Side-chain preferences of a minibinder against a PaaI family thioesterase

The starting design is a 66-residue minibinder that rests its strands and neighbouring loops against the strands of its target, a PaaI family thioesterase.

Target sequence: MDIANAFLEHLGTRLVAWETGFCRLELDIEPRHLNRQSSLQGGVTATLLDAACGYAGLITDADGQPVNALTLMLSISYHARAQEGLLIAEGRVTGGGRRIYFASAELRTADGRLVATAQGTFKRS

Starting design: MLILNVKEFKELFKVEPEFFKQPSSKLEAPEDDEIYQATVEDKRGDKWRVLSYEIDDEQLFSAYKL

The predicted pose of the binder on its target:
């Protein structure tokens, strides 16, 4: 499960677990992830949630190759600030079919505090 | 975001589900031929961005209130 993504790699994102319908991404907060108020940039949060939903929906084709997902709609609710430490994004498929699927994701700190949630509609190529 | 079937869509929105079956501008974009989108009003007059597509020959909608 090693689908290279230059943007996610640049952010320092790690795919630490995956199974059909679920993924877990991790990111250690560094200064480059923070806004001028020393809180996690909203765009980094969105990136982690989007990626978690996309990887959760990852399947393989008949040749064993990954089938990529395209985000069609993503809705994000920001619940709390994060300023340091480990972030955990977990994505889960919540419904749909082969071509269109629905997924949700949660972003939490290591101690379990909810930073943000997302829901989305995705298309497999 | 809401995910709606035809019955739920009719209960919330002014336009009919068939509004989204108009000729798609995406017919020339093969990977998106069956996905339609528009901004429409619900029955209270609020605007929503709506995607319409099919899963297993059932029309469904993803709707986000603006």
């Amino acid at each position: 499960m090693d689908i290279a993504n230059a943007f996610l790699e640049h952010l320092g994102t790690r795919l630490v677990a995956w199974e059909t319908g679920f993924c877990r991404l991790e990111l250690d907060i560094e200064p480059r992830h923070l806004n001028r108020q020393s809180s996690l940039q909203g765009g980094v949060t969105a990136t982690l949630l989007d990626a978690a939903c996309g990887y959760a929906g990852l399947i393989t084709d008949a040749d064993g190759q990954p089938v990529n997902a395209l985000t069609l709609m993503l809705s994000i609710s920001y619940h709390a600030r994060a300023q340091e430490g480990l972030l955990i994004a977990e994505g889960r498929v919540t419904g749909g079919g082969r071509r269109i699927y629905f997924a949700s994701a949660e972003l939490r700190t290591a101690d379990g505090r909810l930073v943000a949630t997302a829901q989305g509609t995705f298309k497999r190529s | 975001m809401l995910i709606l079937n035809v019955k739920e869509f009719k209960e919330l929105f002014k336009v009919e589900p068939e509004f989204f079956k108009q000729p798609s501008s995406k017919l020339e974009a093969p990977e998106d031929d069956e996905i339609y989108q528009a901004t429409v009003e619900d029955k209270r007059g609020d605007k929503w961005r709506v995607l319409s597509y099919e899963i297993d020959d059932e029309q469904l909608f993803s709707a986000y209130k603006l």

Along the binder's third strand, L51 lies against target L72, M73 and T121, while Y53 and I55 cover target I100 and F102. On the fourth strand, S62 hydrogen-bonds to target T121, and Y64 meets target M73 and S75. Near the binder's N-terminus, M1 rests on target M73, Q119 and G120, and I3 on target F102. A binder loop sets I35 against target L72, I100 and K123, and pairs D32 with the same lysine in a salt bridge.

All structures and outcomes described here are a structural model's predictions, plausible but not confirmed by experiment.

1. The candidate combines E to D at position 31 with R to F at position 49, and is about level with the starting design by the score. In the loop, D31 forms a salt bridge with target K123, where E31 has no stable partner. On the third strand, F49 rests on target M73, which R49 only grazes. Binder S62 also reaches that methionine, and binder E54 gains a backbone hydrogen bond to target R99. The added contacts bring no clear benefit, and the starting design remains the running best.

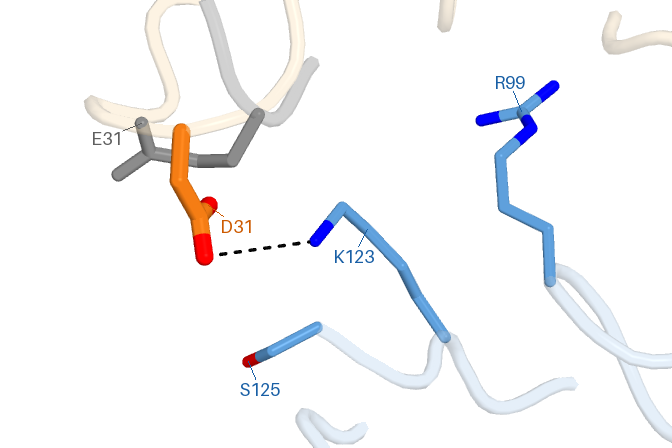
E to D at position 31, with the old side chain in gray, the new one in orange and target R99, K123 and S125 in blue. Throughout, dashed lines are the polar contacts of just the one model drawn; the description keeps to bonds found in a majority of the models.

2. Mutation of A to L at position 29 gives a predicted gain. Alanine in this loop makes no lasting contact, whereas leucine lies against target K123, and binder E31 now meets target S125. The longer side chain probably helps by covering the hydrocarbon stem of the lysine. This candidate becomes the running best.

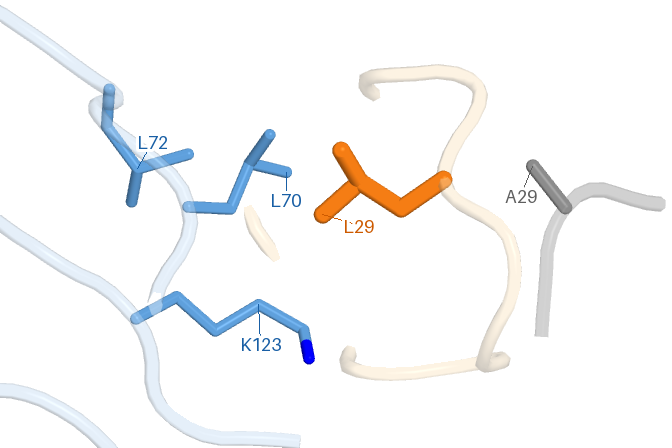
A to L at position 29 near target L70, L72 and K123, with the old binder superimposed on the new pose.

3. With S to H at position 62, the modelled interface deteriorates sharply. The fourth-strand serine hydrogen-bonds to target T121, but the histidine candidate cannot be placed reliably on the target. A bulky ring may be unable to fit where a small hydroxyl makes this bond.

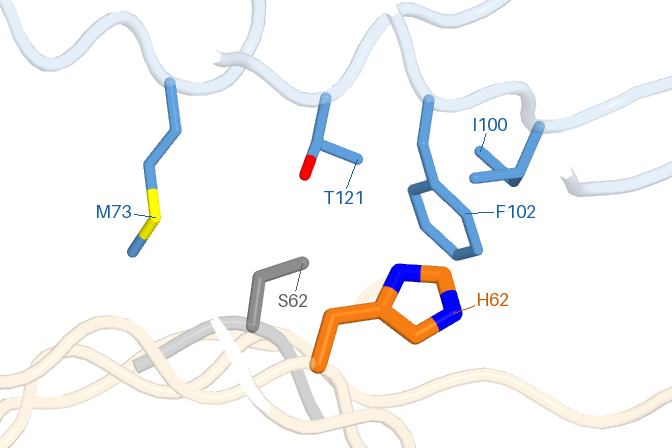
S to H at position 62, with target M73, I100, F102 and T121.

4. The candidate carrying I to T at position 3 is predicted to bind far worse than the running best. Both side chains reach target F102 from the first strand, although with threonine, binder I35 loses contact with target I100. The smaller, more polar residue is presumably a poorer partner for the phenyl ring, even while touching it.

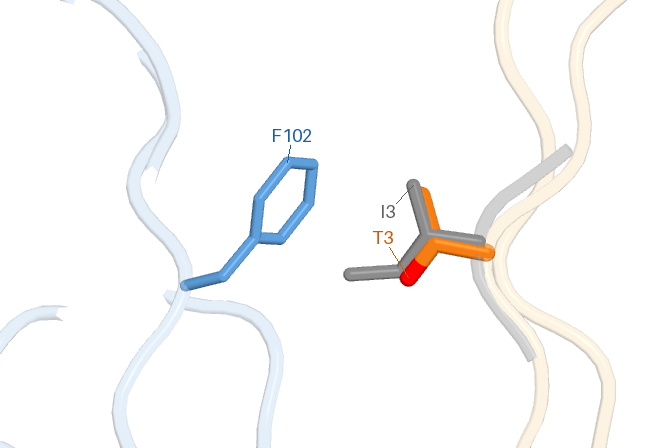
I to T at position 3, beside target F102.

5. Together, M to L at position 1 and L to P at position 29 produce a large predicted loss. In the running best, M1 contacts target M73, Q119 and G120, and L29 contacts target K123. The candidate has no dependable pose for comparison. Proline could distort its loop by restricting the backbone, but this pairing cannot separate the two mutations.

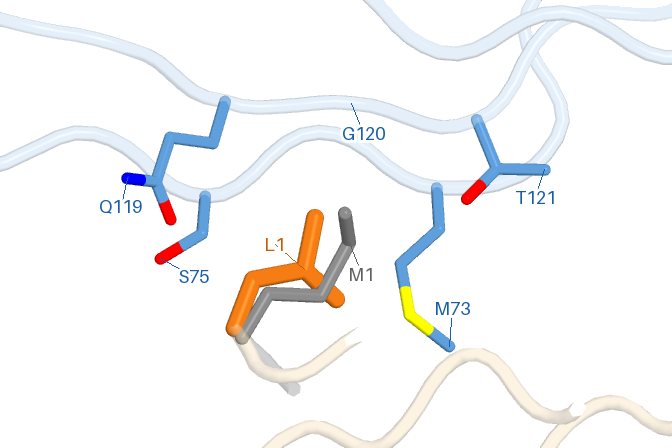
M to L at position 1, with target M73, S75, Q119, G120 and T121.

6. Pairing M to L at position 1 with I to T at position 55 gives a candidate that is inferior by the score. L1 keeps the methionine's partners. On the third strand, however, T55 only brushes target G97 and I100, whereas I55 sits against target G96, I100 and F102. Binder I35 also parts from target I100. The contacts point toward position 55, though either mutation may contribute.

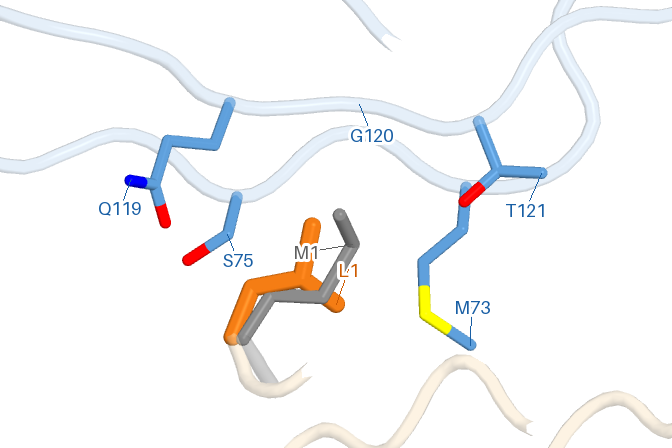
M to L at position 1, shown among target residues including M73, Q119 and G120.

7. The modelled interface improves with Y to I at position 64. Both residues lie against target M73 and S75, so the contacts alone do not explain the gain. A smaller side chain may fit more easily at this fourth-strand site. I64 joins L29 in the running best.

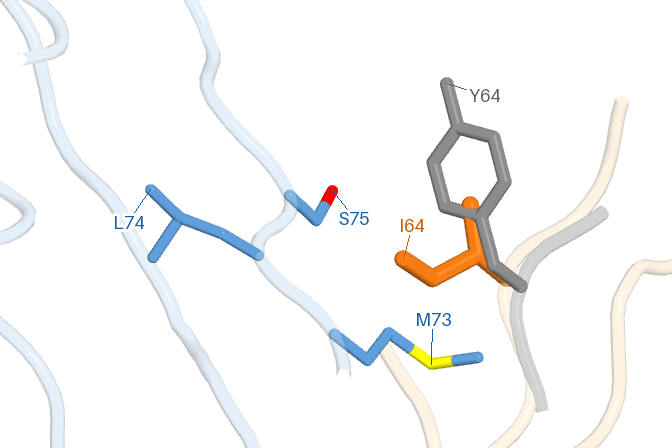
Y to I at position 64, with target M73, L74 and S75.

8. A predicted loss follows from L to K at position 27. The leucine only skims target L72, and the lysine finds no stable partner. Further along the loop, binder L29 loses target K123, and binder E31 loses both its contact with target S125 and the salt bridge it makes to target K123 in the running best. L27 may therefore help to position its neighbours.

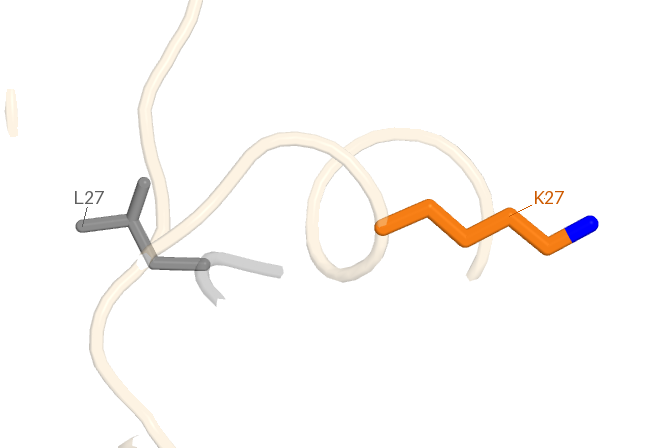
L to K at position 27, with the old binder superimposed on the new pose and no target residue near enough to draw.

9. After mutation of Y to I at position 53, the design is predicted to bind worse. From the third strand, tyrosine spans target I100, F102 and T121, of which isoleucine retains only F102. Binder M1 also trades target M73 for F102. Hydrophobic character alone seems insufficient here without the reach and breadth of the ring.

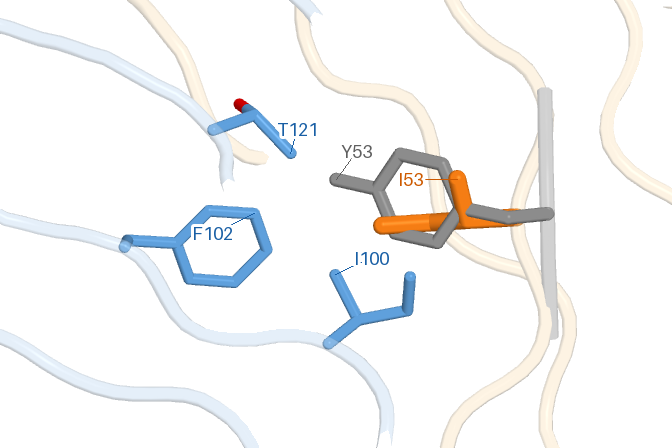
Y to I at position 53, with target I100, F102 and T121.

10. Made alone, I to T at position 55 is inferior by the score. Threonine keeps target I100 but gives up target G96 and F102, suggesting that this patch favors the larger nonpolar surface of isoleucine. This mutation could thus account for the loss in candidate 6, although the effect of leucine at position 1 remains unresolved.

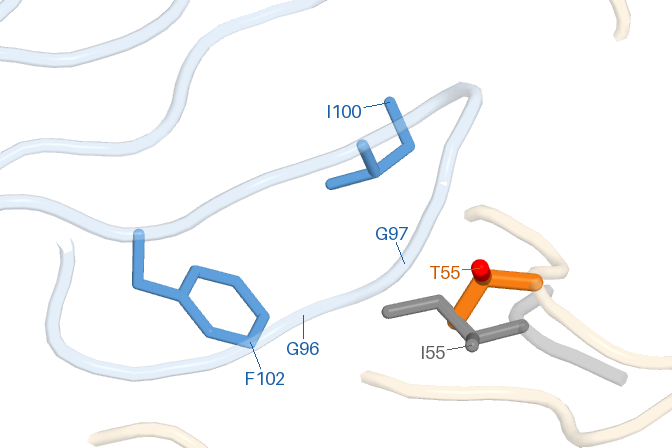
I to T at position 55, with target G96, G97, I100 and F102.

11. Changing I to N at position 64 leaves predicted binding essentially unchanged. Asparagine stays against target M73 but no longer meets target S75. Since a polar residue serves about as well as isoleucine, the gain in candidate 7 more plausibly reflects removal of the bulky tyrosine than a need for hydrophobicity. The running best keeps I64.

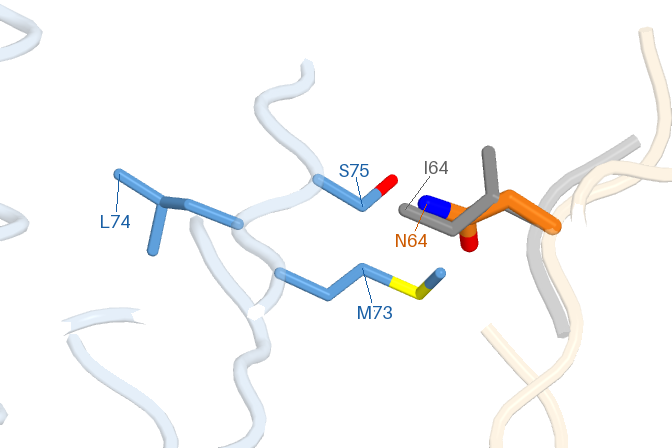
I to N at position 64, with target M73, L74 and S75.

12. The modelled interface deteriorates on mutation of E to R at position 31. Glutamate forms a salt bridge with target K123 and rests on target S125, while arginine merely grazes that serine. Reversing the charge beside a lysine is the likely cause. Binder D33 gains packing and a backbone hydrogen bond with target R99, but these do not make up the difference.

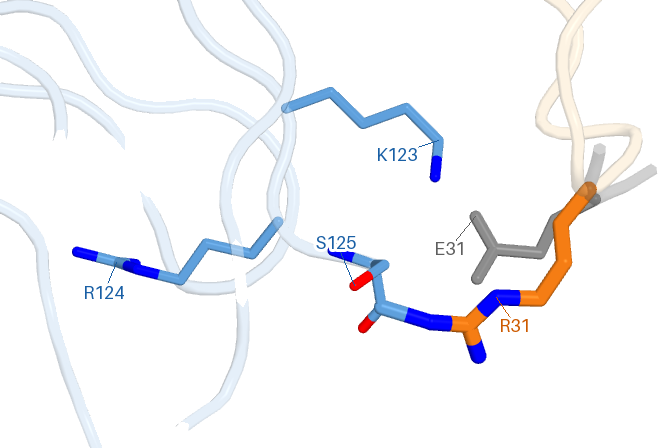
E to R at position 31, with target K123, R124 and S125.

13. The candidate with I to Y at position 35 is far inferior by the score. Either loop residue contacts target L72, I100 and K123, so no lost partner accounts for the result. The space among these side chains may suit a compact aliphatic group better than a large ring bearing a hydroxyl.

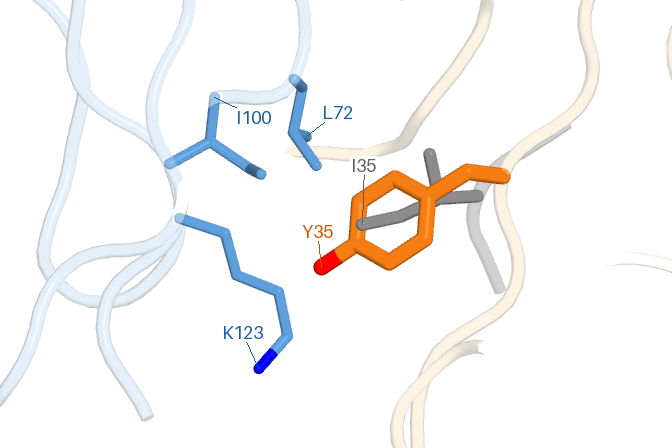
I to Y at position 35, with target L72, I100 and K123.

14. Combining L to F at position 51 with A to V at position 63 brings a large predicted loss. F51 keeps target L72 and M73 but loses the leucine's contact with target T121. On the fourth strand, V63 scarcely reaches target M73, like the alanine it replaces. Binder L29 gains target L70, and binder S62 now presses against target M73 and T121. The added bulk may disturb the fit between the strands, but neither mutation is tested alone.

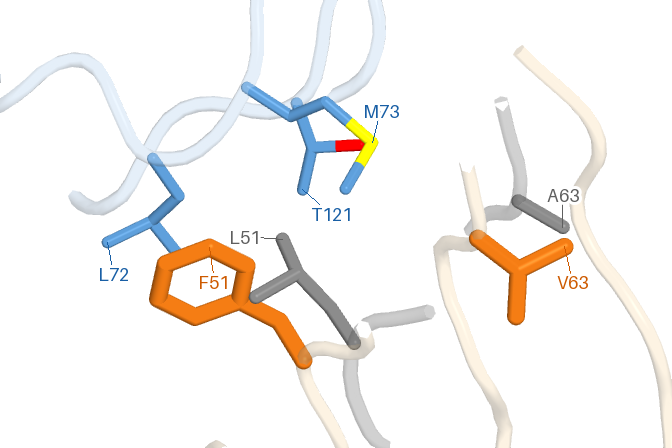
L to F at position 51 and A to V at position 63, with target L72, M73 and T121.

15. With S to F at position 25 and R to V at position 49, the candidate is predicted to bind better. Loop position 25 has no persistent target contact in either form, and third-strand position 49 remains at the fringe of target M73. The contacts do not explain the gain. An effect within the binder, such as valine's preference for strands, is possible, but neither mutation can be credited alone. Both pass into the running best.

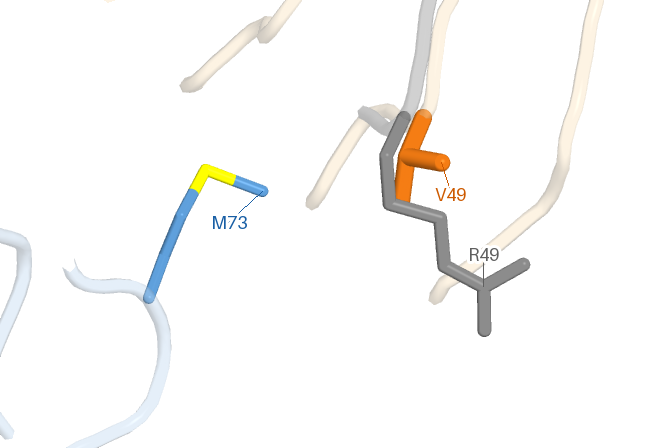
R to V at position 49, near target M73.

16. Introducing Y to K at position 53 and I to K at position 55 makes the modelled interface deteriorate severely. The original residues jointly cover target G96, I100, F102 and T121, whereas the lysine candidate yields no trustworthy placement. Positive charges probably suit this largely nonpolar patch poorly, particularly with target R99 nearby.

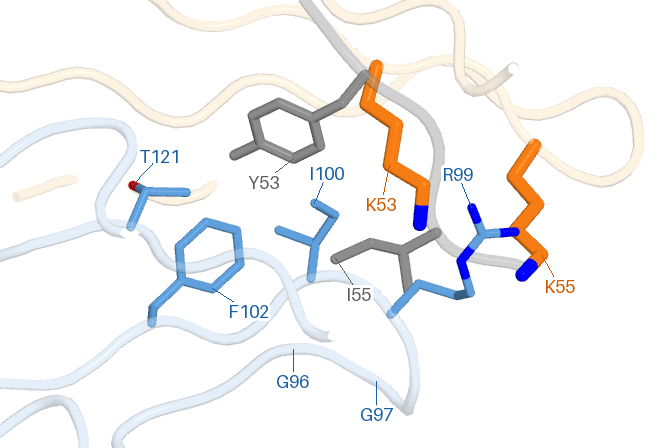
Y to K at position 53 and I to K at position 55, with target G96, G97, R99, I100, F102 and T121.

17. The mutation D to I at position 33 gives a candidate predicted to bind far worse. In the running best, this loop aspartate forms salt bridges with target R99 and K123. Isoleucine lies against both and also reaches target I100, but cannot pair with their charges. Nonpolar contact appears to be a poor substitute for the salt bridges.

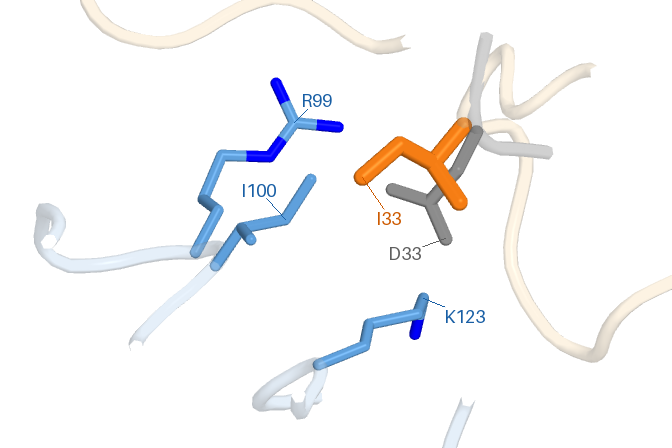
D to I at position 33, with target R99, I100 and K123.

The best design overall is candidate 15, which carries S to F at position 25, A to L at position 29, R to V at position 49 and Y to I at position 64. It is far superior to the starting design by the score, and its interface is modelled with confidence.

Final design: MLILNVKEFKELFKVEPEFFKQPSFKLELPEDDEIYQATVEDKRGDKWVVLSYEIDDEQLFSAIKL

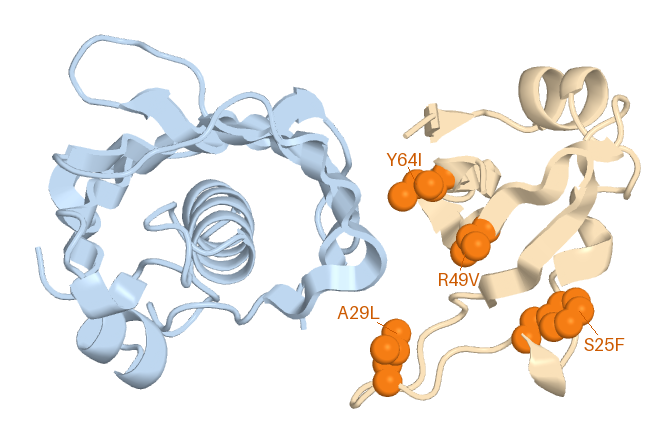
The whole final complex, with the target in pale blue, the binder in pale orange and the side chains that differ from the start as orange spheres.

The predictions favor a binder that covers the target's exposed nonpolar strand residues with side chains of well-matched size. Around target I100 and F102, this means isoleucine at binder positions 3 and 55 and the broad ring of Y53. Around target L72 and M73, it means aliphatic residues such as binder I35 and L51, while the small binder S62 supplies a hydrogen bond to target T121. Binder M1 also contributes contacts, though its requirements are not isolated. Position 64 accepts a medium-sized side chain, either isoleucine or asparagine. At target R99 and K123, the predictions favor acidic partners, supplied by binder E31 and D33, with binder L29 alongside the lysine and L27 apparently supporting the loop.

They disfavor polar or charged replacements at binder positions 3 and 55, a smaller aliphatic residue at 53, positive charge at 27 or 31, and loss of the acid at 33. Rings are best avoided at positions 35, 62 and 64, as is the combined enlargement of 51 and 63. On this target, fit and charge pairing appear to matter more to predicted binding than simply adding contacts.